Student: The target is a ferritin-like domain-containing protein from Pseudomonadota: MLSHQPLAVALAILHIEWMIQAHYTESVRDNQNLDPQFKSLLKHHWMEEAQHARLDTLMVEALAEGLSPREIAETVDEYFQIGEMLDQGLAKQVKYGADSFTKATERNLSEWEHKQFMAVQHQANRWTYLGSGMTHPNFLATIDQLASEQRERIEEVAPAFC

The starting design is a 91-residue minibinder: MLSESKKQILLRLLMSLINIFGGPNAPEEKEEARDEVEKFNIDDFRDFLEEFVDNVKDPFVKFIARFLIDIVLKYIEALYEEIEEEEEEES

Co-folded model of the target and the binder:
Amino acid sequence: MLSHQPLAVALAILHIEWMIQAHYTESVRDNQNLDPQFKSLLKHHWMEEAQHARLDTLMVEALAEGLSPREIAETVDEYFQIGEMLDQGLAKQVKYGADSFTKATERNLSEWEHKQFMAVQHQANRWTYLGSGMTHPNFLATIDQLASEQRERIEEVAPAFC
Amino acid sequence: MLSESKKQILLRLLMSLINIFGGPNAPEEKEEARDEVEKFNIDDFRDFLEEFVDNVKDPFVKFIARFLIDIVLKYIEALYEEIEEEEEEES
Repeated sequence: MLSHQPLAVALAILHIEWMIQAHYTESVRDNQNLDPQFKSLLKHHWMEEAQHARLDTLMVEALAEGLSPREIAETVDEYFQIGEMLDQGLAKQVKYGADSFTKATERNLSEWEHKQFMAVQHQANRWTYLGSGMTHPNFLATIDQLASEQRERIEEVAPAFC
Repeated sequence: MLSESKKQILLRLLMSLINIFGGPNAPEEKEEARDEVEKFNIDDFRDFLEEFVDNVKDPFVKFIARFLIDIVLKYIEALYEEIEEEEEEES
């Protein structure tokens, strides 16, 4: 049993919350083609989500209080294991999608085209669910506050998911 | 008995998940989470979490919610086993 499961879970949650914030910023806030009233409605939702991310930042800080640098490193190891599990699940989701696409198109895909479809889709999902959280400046600032060495580890890993 | 500090940790984790994935029913789900943490019955907890995930409508959002809930459930099961071991040692 992992000794720091609550903090590692909290980091995964915080990662997801900042991922959601980044998605809103790219898709809605900065989209000049959206109806202004619609953007105003979504802004209220976005502000509420930002408050939740701040609360979860405080939870991470509280759970990390008193942990040694080695315990923080072990927590980040657990966070990476969680990310690897998610990545494996994303690969399975892409495979199911590729199989459905093959059936729907009645196969004009070569083996090479099928492989390219899966690779492109998997990498897009990696960015959406892993890379965007791992590279979010607020997430990284929280990790840096816990231990700057661990921020560096995450920054080294993140390009694989971008 | 689950310690007060562990209750607060578990409750905060659940509140965060409900904030992310709860829809219009989030206030009700938060009240249920408080009750489940206080009762701390593993079968009821599992049922609560399963219902929570089932209420997430978007298939891909549900996949993410299922993933995180399964991790939290492992943590809950570990806490439950810890309590059972402590009670056996006291008897």

How does it sit?

Tutor: Its first and fourth helices face a largely helical site. The first lays Leu13 and Leu17 against target Val9, Ala10 and Ile13, while binder Arg12 and Ser16 make polar contacts with target Asp56. The fourth presents Phe60, Phe63 and Phe67 around target Leu86 and Tyr129. All structures and binding changes here are computed, with no measurement to confirm them.

Student: Binder Leu68 grazes target Ala12 and Ile16. Does L68E help, hurt, or do neither?

Tutor: It is predicted to hurt badly. Glutamate brushes those residues and target Ile13, while binder Phe63 loses target Leu86. A charge is probably costly in such nonpolar surroundings.

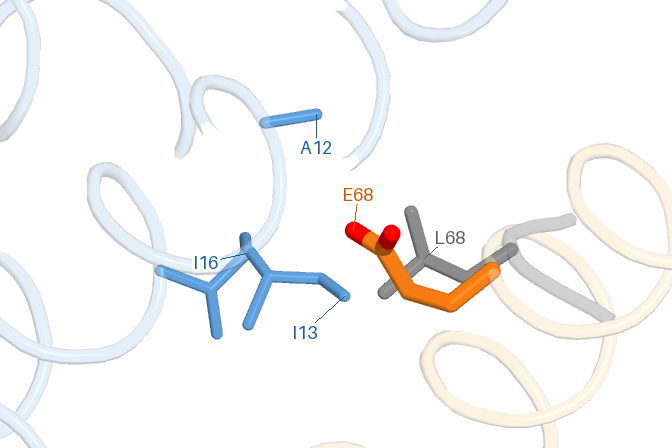
L68E beside target Ala12, Ile13 and Ile16, with the old side chain gray, the new one orange and target residues blue. Dashes in these pictures mark polar contacts in a single prediction; the discussion ignores those that don't recur across predictions.

Student: Binder Leu17 rests on target Ile13. Is L17I affinity-enhancing, affinity-reducing, or neutral?

Tutor: Affinity-enhancing in the prediction, so this becomes the current lead. Isoleucine touches the same residue. Its branching may fit better, though the contacts don't explain the gain.

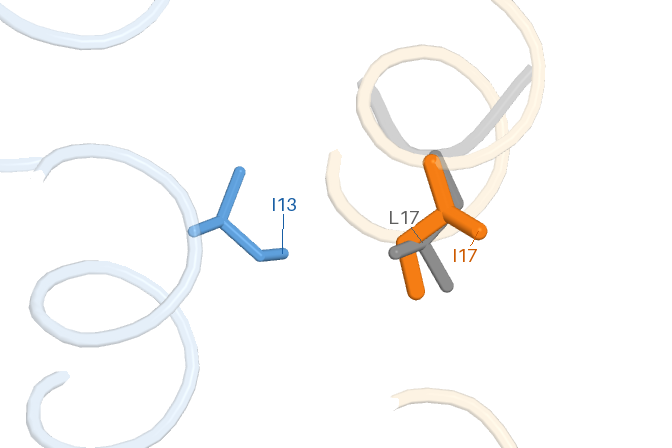
L17I beside target Ile13.

Student: Binder Ile71 touches target Val9 and Ile82. With I71A, gain, loss, or no real change?

Tutor: No real change is expected, and Ile71 stays. Alanine keeps only target Ile82, but binder Leu68 settles against target Ala12 and Ile13, perhaps compensating.

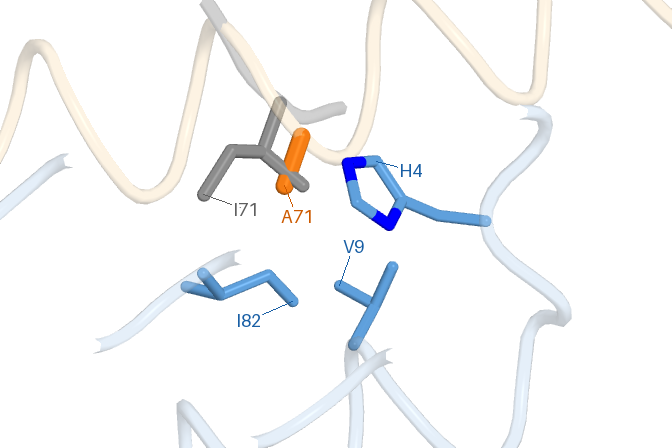
I71A with target His4, Val9 and Ile82.

Student: Binder Phe63 meets target Leu86, Gly89, Leu90 and Gln93, Lys74 skims target Met85, and Tyr75 touches target Pro6. Are F63W, K74I and Y75D together bad news?

Tutor: Yes, predicted binding suffers greatly. Tryptophan keeps only target Leu86 and Gly89, isoleucine has no stable contact, and aspartate moves to target His4. Either aromatic replacement could be responsible.

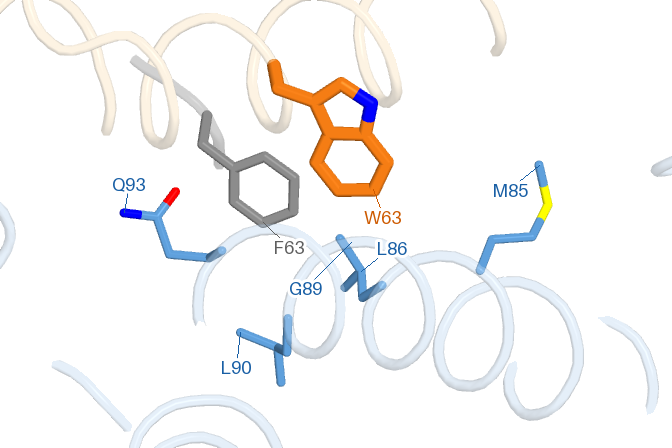
F63W with target Leu86, Gly89, Leu90 and Gln93.

Student: How would you rate F63V alone, at that same patch?

Tutor: It hurts modelled binding. Valine retains target Gly89 and Gln93 but loses Leu86 and Leu90, probably because it is too short to reach them.

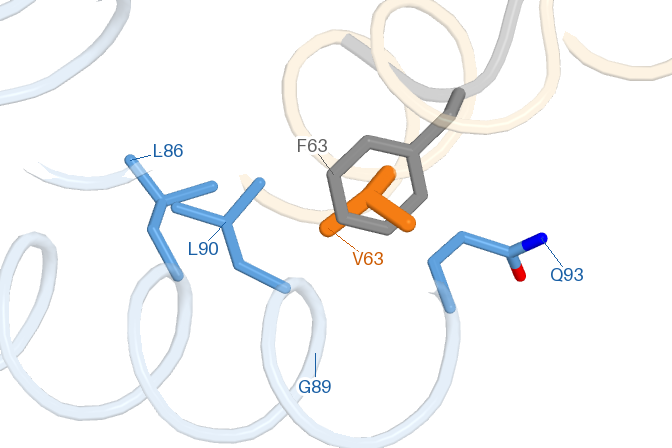
F63V with target Leu86, Gly89, Leu90 and Gln93.

Student: Binder Arg12 and Leu13 both touch target Met59, and the leucine also covers target Val9, Ala10 and Ile13. How would you classify R12K and L13I, combined with F63Y at the target's Leu86 patch?

Tutor: Affinity-reducing, by prediction. Lysine only grazes target Met59, isoleucine meets target Pro6 and Val9, and tyrosine keeps just target Gly89. Packing thins at every swapped position, so none can be singled out.

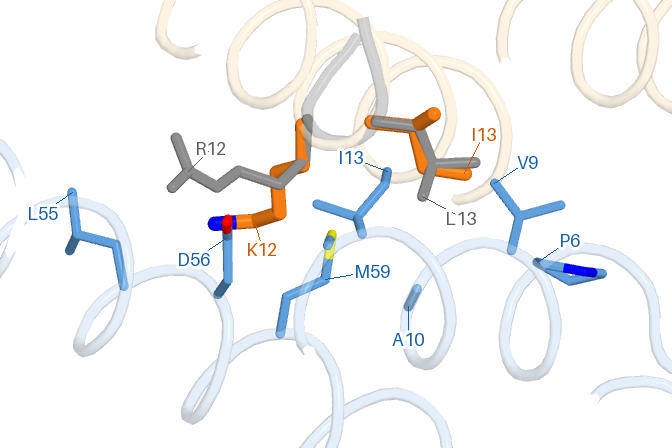
L13I and R12K with target Pro6, Val9, Ala10, Ile13 and Met59.

Student: Suppose a design combines I17L, F63V and I71P, at positions touching target Ile13, the Leu86 patch, and Val9 and Ile82, respectively. Gain, loss, or no real change?

Tutor: No real change is computed, and the current lead stays. Leucine keeps target Ile13, valine loses both target leucines, and proline keeps target Ile82. Binder Phe60 gains target Val94 and Asn125, which may compensate. Still, proline usually strains a helix and F63V alone fares worse, so the contacts leave this largely unexplained.

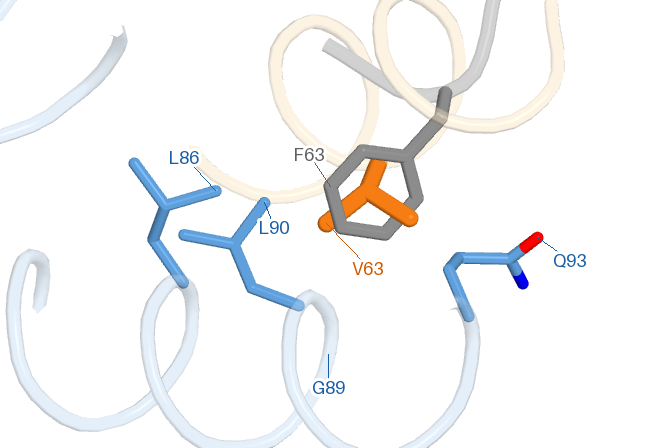
F63V in the combined design, with target Leu86, Gly89, Leu90 and Gln93.

Student: Binder Asn19, Ile64 and Tyr75 touch target His52, Tyr129 and Pro6, respectively. Frankly, is N19H with I64L and Y75F bad news?

Tutor: Yes, expected binding falls sharply. Yet all three keep their partners, and histidine adds hydrogen bonds to target Glu49 and His52. The contacts don't account for the drop.

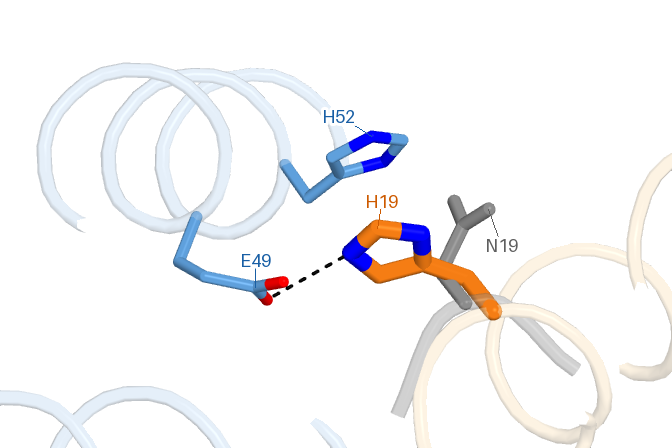
N19H with target Glu49 and His52.

Student: Binder Arg12 lies against target Met59, Ser16 touches target Ile13 and hydrogen-bonds to Asp56, and binder Ile64 meets target Tyr129. Do R12M, S16R and I64V help, hurt, or neither?

Tutor: They help predicted binding, and join L17I in the current lead. Methionine spans target Met59, Ala62 and Leu63. Arginine lies across target Ile13 and Met59 and forms salt bridges with Glu17 and Asp56. Valine adds target Ile16, Met19 and Ile20, and binder Phe21 and Phe60 also reach that Ile20. Charge pairing and broader nonpolar contact plausibly both contribute, but no swap is isolated.

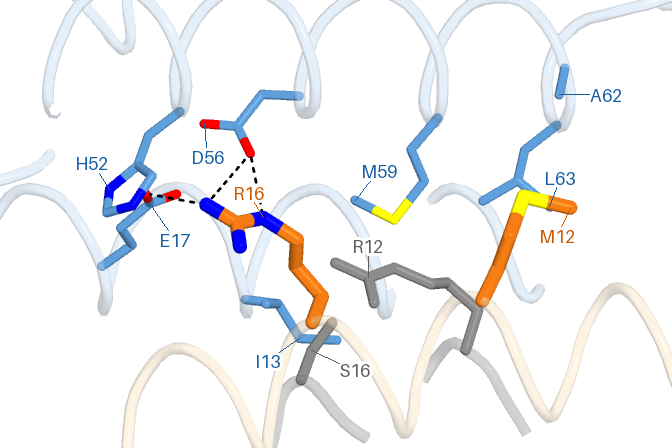
S16R and R12M with target Glu17, Asp56, Met59, Ala62 and Leu63.

Student: Binder Asn19 now has no stable target contact, nor does Glu82, and Ala78 just brushes target Ser3. How do N19E, A78S and E82L classify together?

Tutor: As strongly affinity-reducing in the model. Glutamate hydrogen-bonds to target His52, while serine and leucine find no partner. Binder Met12 loses target Ala62, and binder Phe21 and Phe60 lose target Ile20, which may outweigh the new bond.

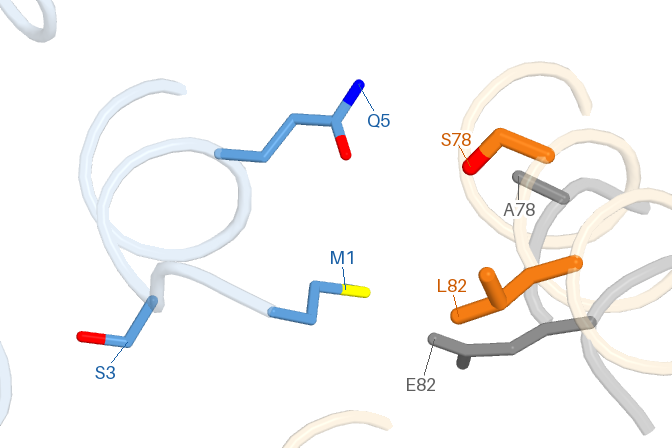
A78S and E82L with target Met1, Ser3 and Gln5.

Student: Binder Phe63 now contacts target Leu86, Leu90, Gln93 and Tyr129. Say F63V goes into this lead. Gain, loss, or no real change?

Tutor: A large predicted loss. Valine holds only target Tyr129, and binder Phe60 and Val64 slip off target Ile20. The ring seems to support its neighbours' packing here.

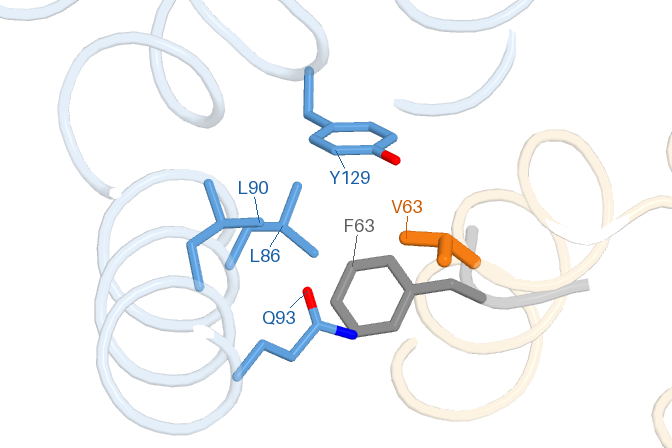
F63V with target Leu86, Leu90, Gln93 and Tyr129.

Student: Is F63M, replacing the same ring with the same partners, bad news?

Tutor: Yes, computed binding suffers heavily. The binder shifts, and methionine touches only target Gly89. A flexible nonpolar chain apparently cannot stand in for the flat ring.

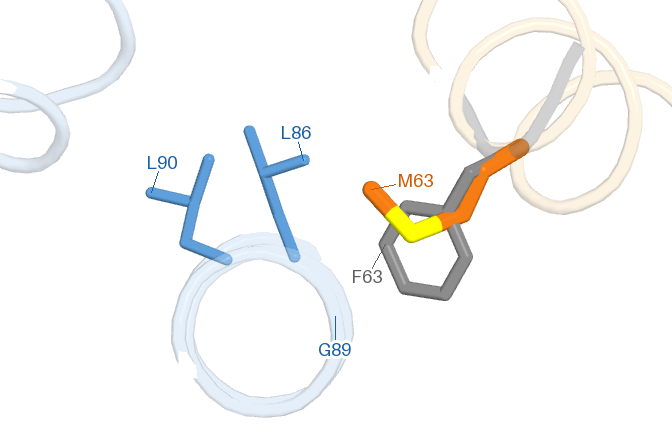
F63M with target Leu86, Gly89 and Leu90, the old binder laid onto the new pose.

Student: Binder Ile20 touches target Glu17, binder Lys39 has no lasting contact, and Phe67 covers target Ile82, Met85 and Leu86. How do you rate I20K, K39R and F67T together?

Tutor: They are predicted to hurt. The binder repositions, with lysine forming salt bridges to target Glu17 and Glu49, arginine unengaged, and threonine keeping only target Met85. The new charge pairs may not repay the lost packing.

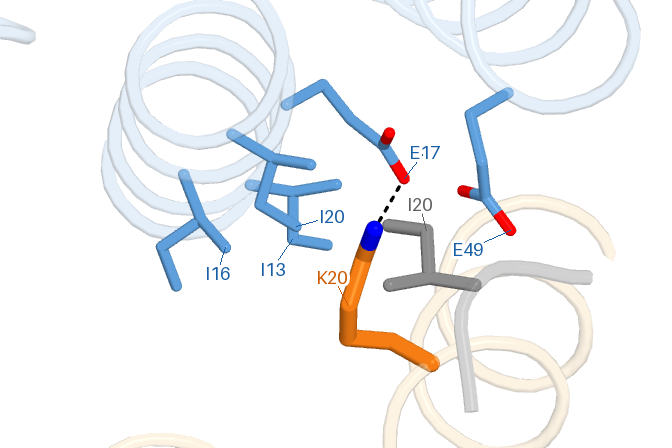
I20K with target Ile16, Glu17 and Glu49.

Student: And A78S alone, where alanine grazes target Ser3: enhancing, reducing, or neutral?

Tutor: Neutral for predicted affinity, so Ala78 stays. Serine makes no lasting contact. This suggests that the earlier combined loss owes more to N19E or E82L.

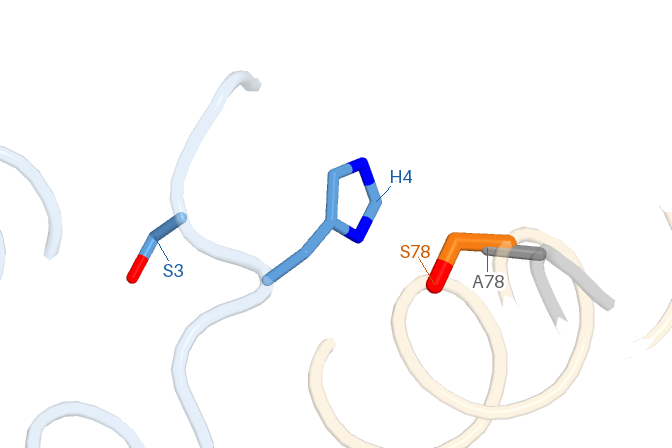
A78S with target Ser3 and His4.

Student: Binder Val61 lightly touches target Ile20. Would V61A bring a gain, a loss, or no real change?

Tutor: A modelled loss. Alanine loses that touch, binder Phe60 leaves target Ile20, and binder Arg16 loses its salt bridge to target Glu17. Valine may brace the interface indirectly.

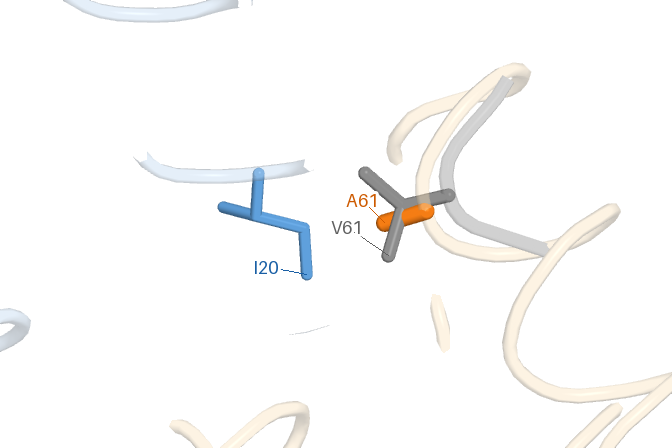
V61A beside target Ile20.

Student: Binder Phe60 nestles among target Met19, Ile20, His23, Thr128 and Tyr129. Binder Leu68 covers target Ala12, Ile13 and Ile16, and Ala78 skims target Ser3. Are F60R, L68F and A78L bad news?

Tutor: Yes, predicted binding is far worse. The binder cannot be placed reliably, so there are no new contacts to read. Charge at position 60 or crowding at 68 could be responsible.

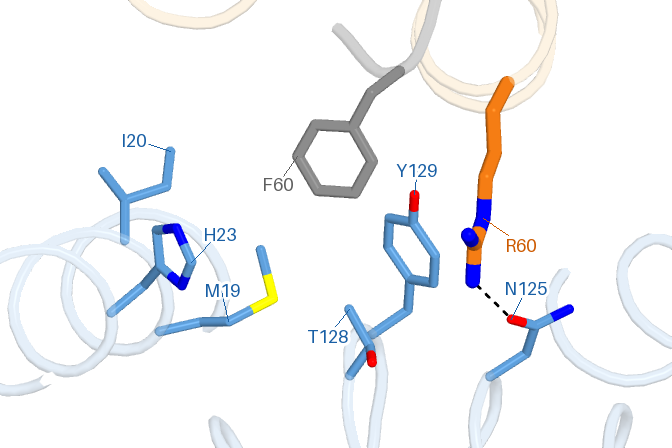
F60R with target Met19, Ile20, His23, Thr128 and Tyr129.

Student: Which design is best overall?

Tutor: The one carrying R12M, S16R, L17I and I64V, which has a confidently modelled interface and is predicted to bind far better than the start: MLSESKKQILLMLLMRIINIFGGPNAPEEKEEARDEVEKFNIDDFRDFLEEFVDNVKDPFVKFVARFLIDIVLKYIEALYEEIEEEEEEES

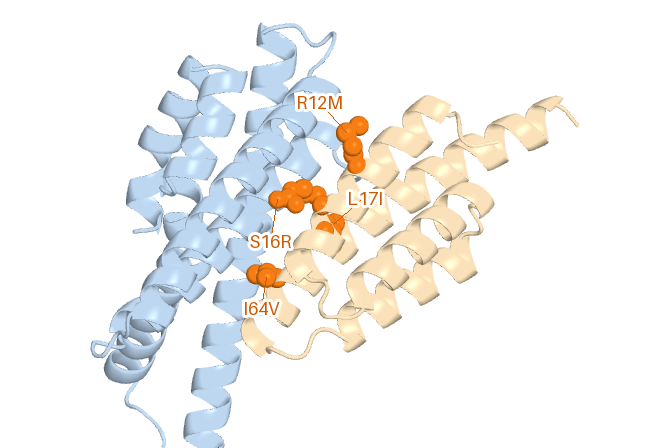
The whole final complex, with the target pale blue, the binder pale orange and side chains that differ from the start as orange spheres.

Student: So what does this target want from a binder?

Tutor: The predictions favor broad nonpolar packing from two helices, with a well-placed positive charge. On the binder's first helix, they favor Leu13 and Ile17 against target Ile13, Met12 along target Met59, Ala62 and Leu63, and Arg16 between target Glu17 and Asp56. On the fourth, they favor phenylalanines at 60, 63 and 67, valines at 61 and 64, and leucine at 68. Binder Met12, Arg16 and Val64 are supported only as a group, and the case for Phe60 and Phe67 also rests on combined swaps. Binder positions 71 and 78 appear more tolerant.

They disfavor a negative charge at binder position 68, trimming Val61 and, in nearly every setting, replacing Phe63. They also disfavor designs that gain hydrogen bonds or salt bridges while giving up nonpolar packing.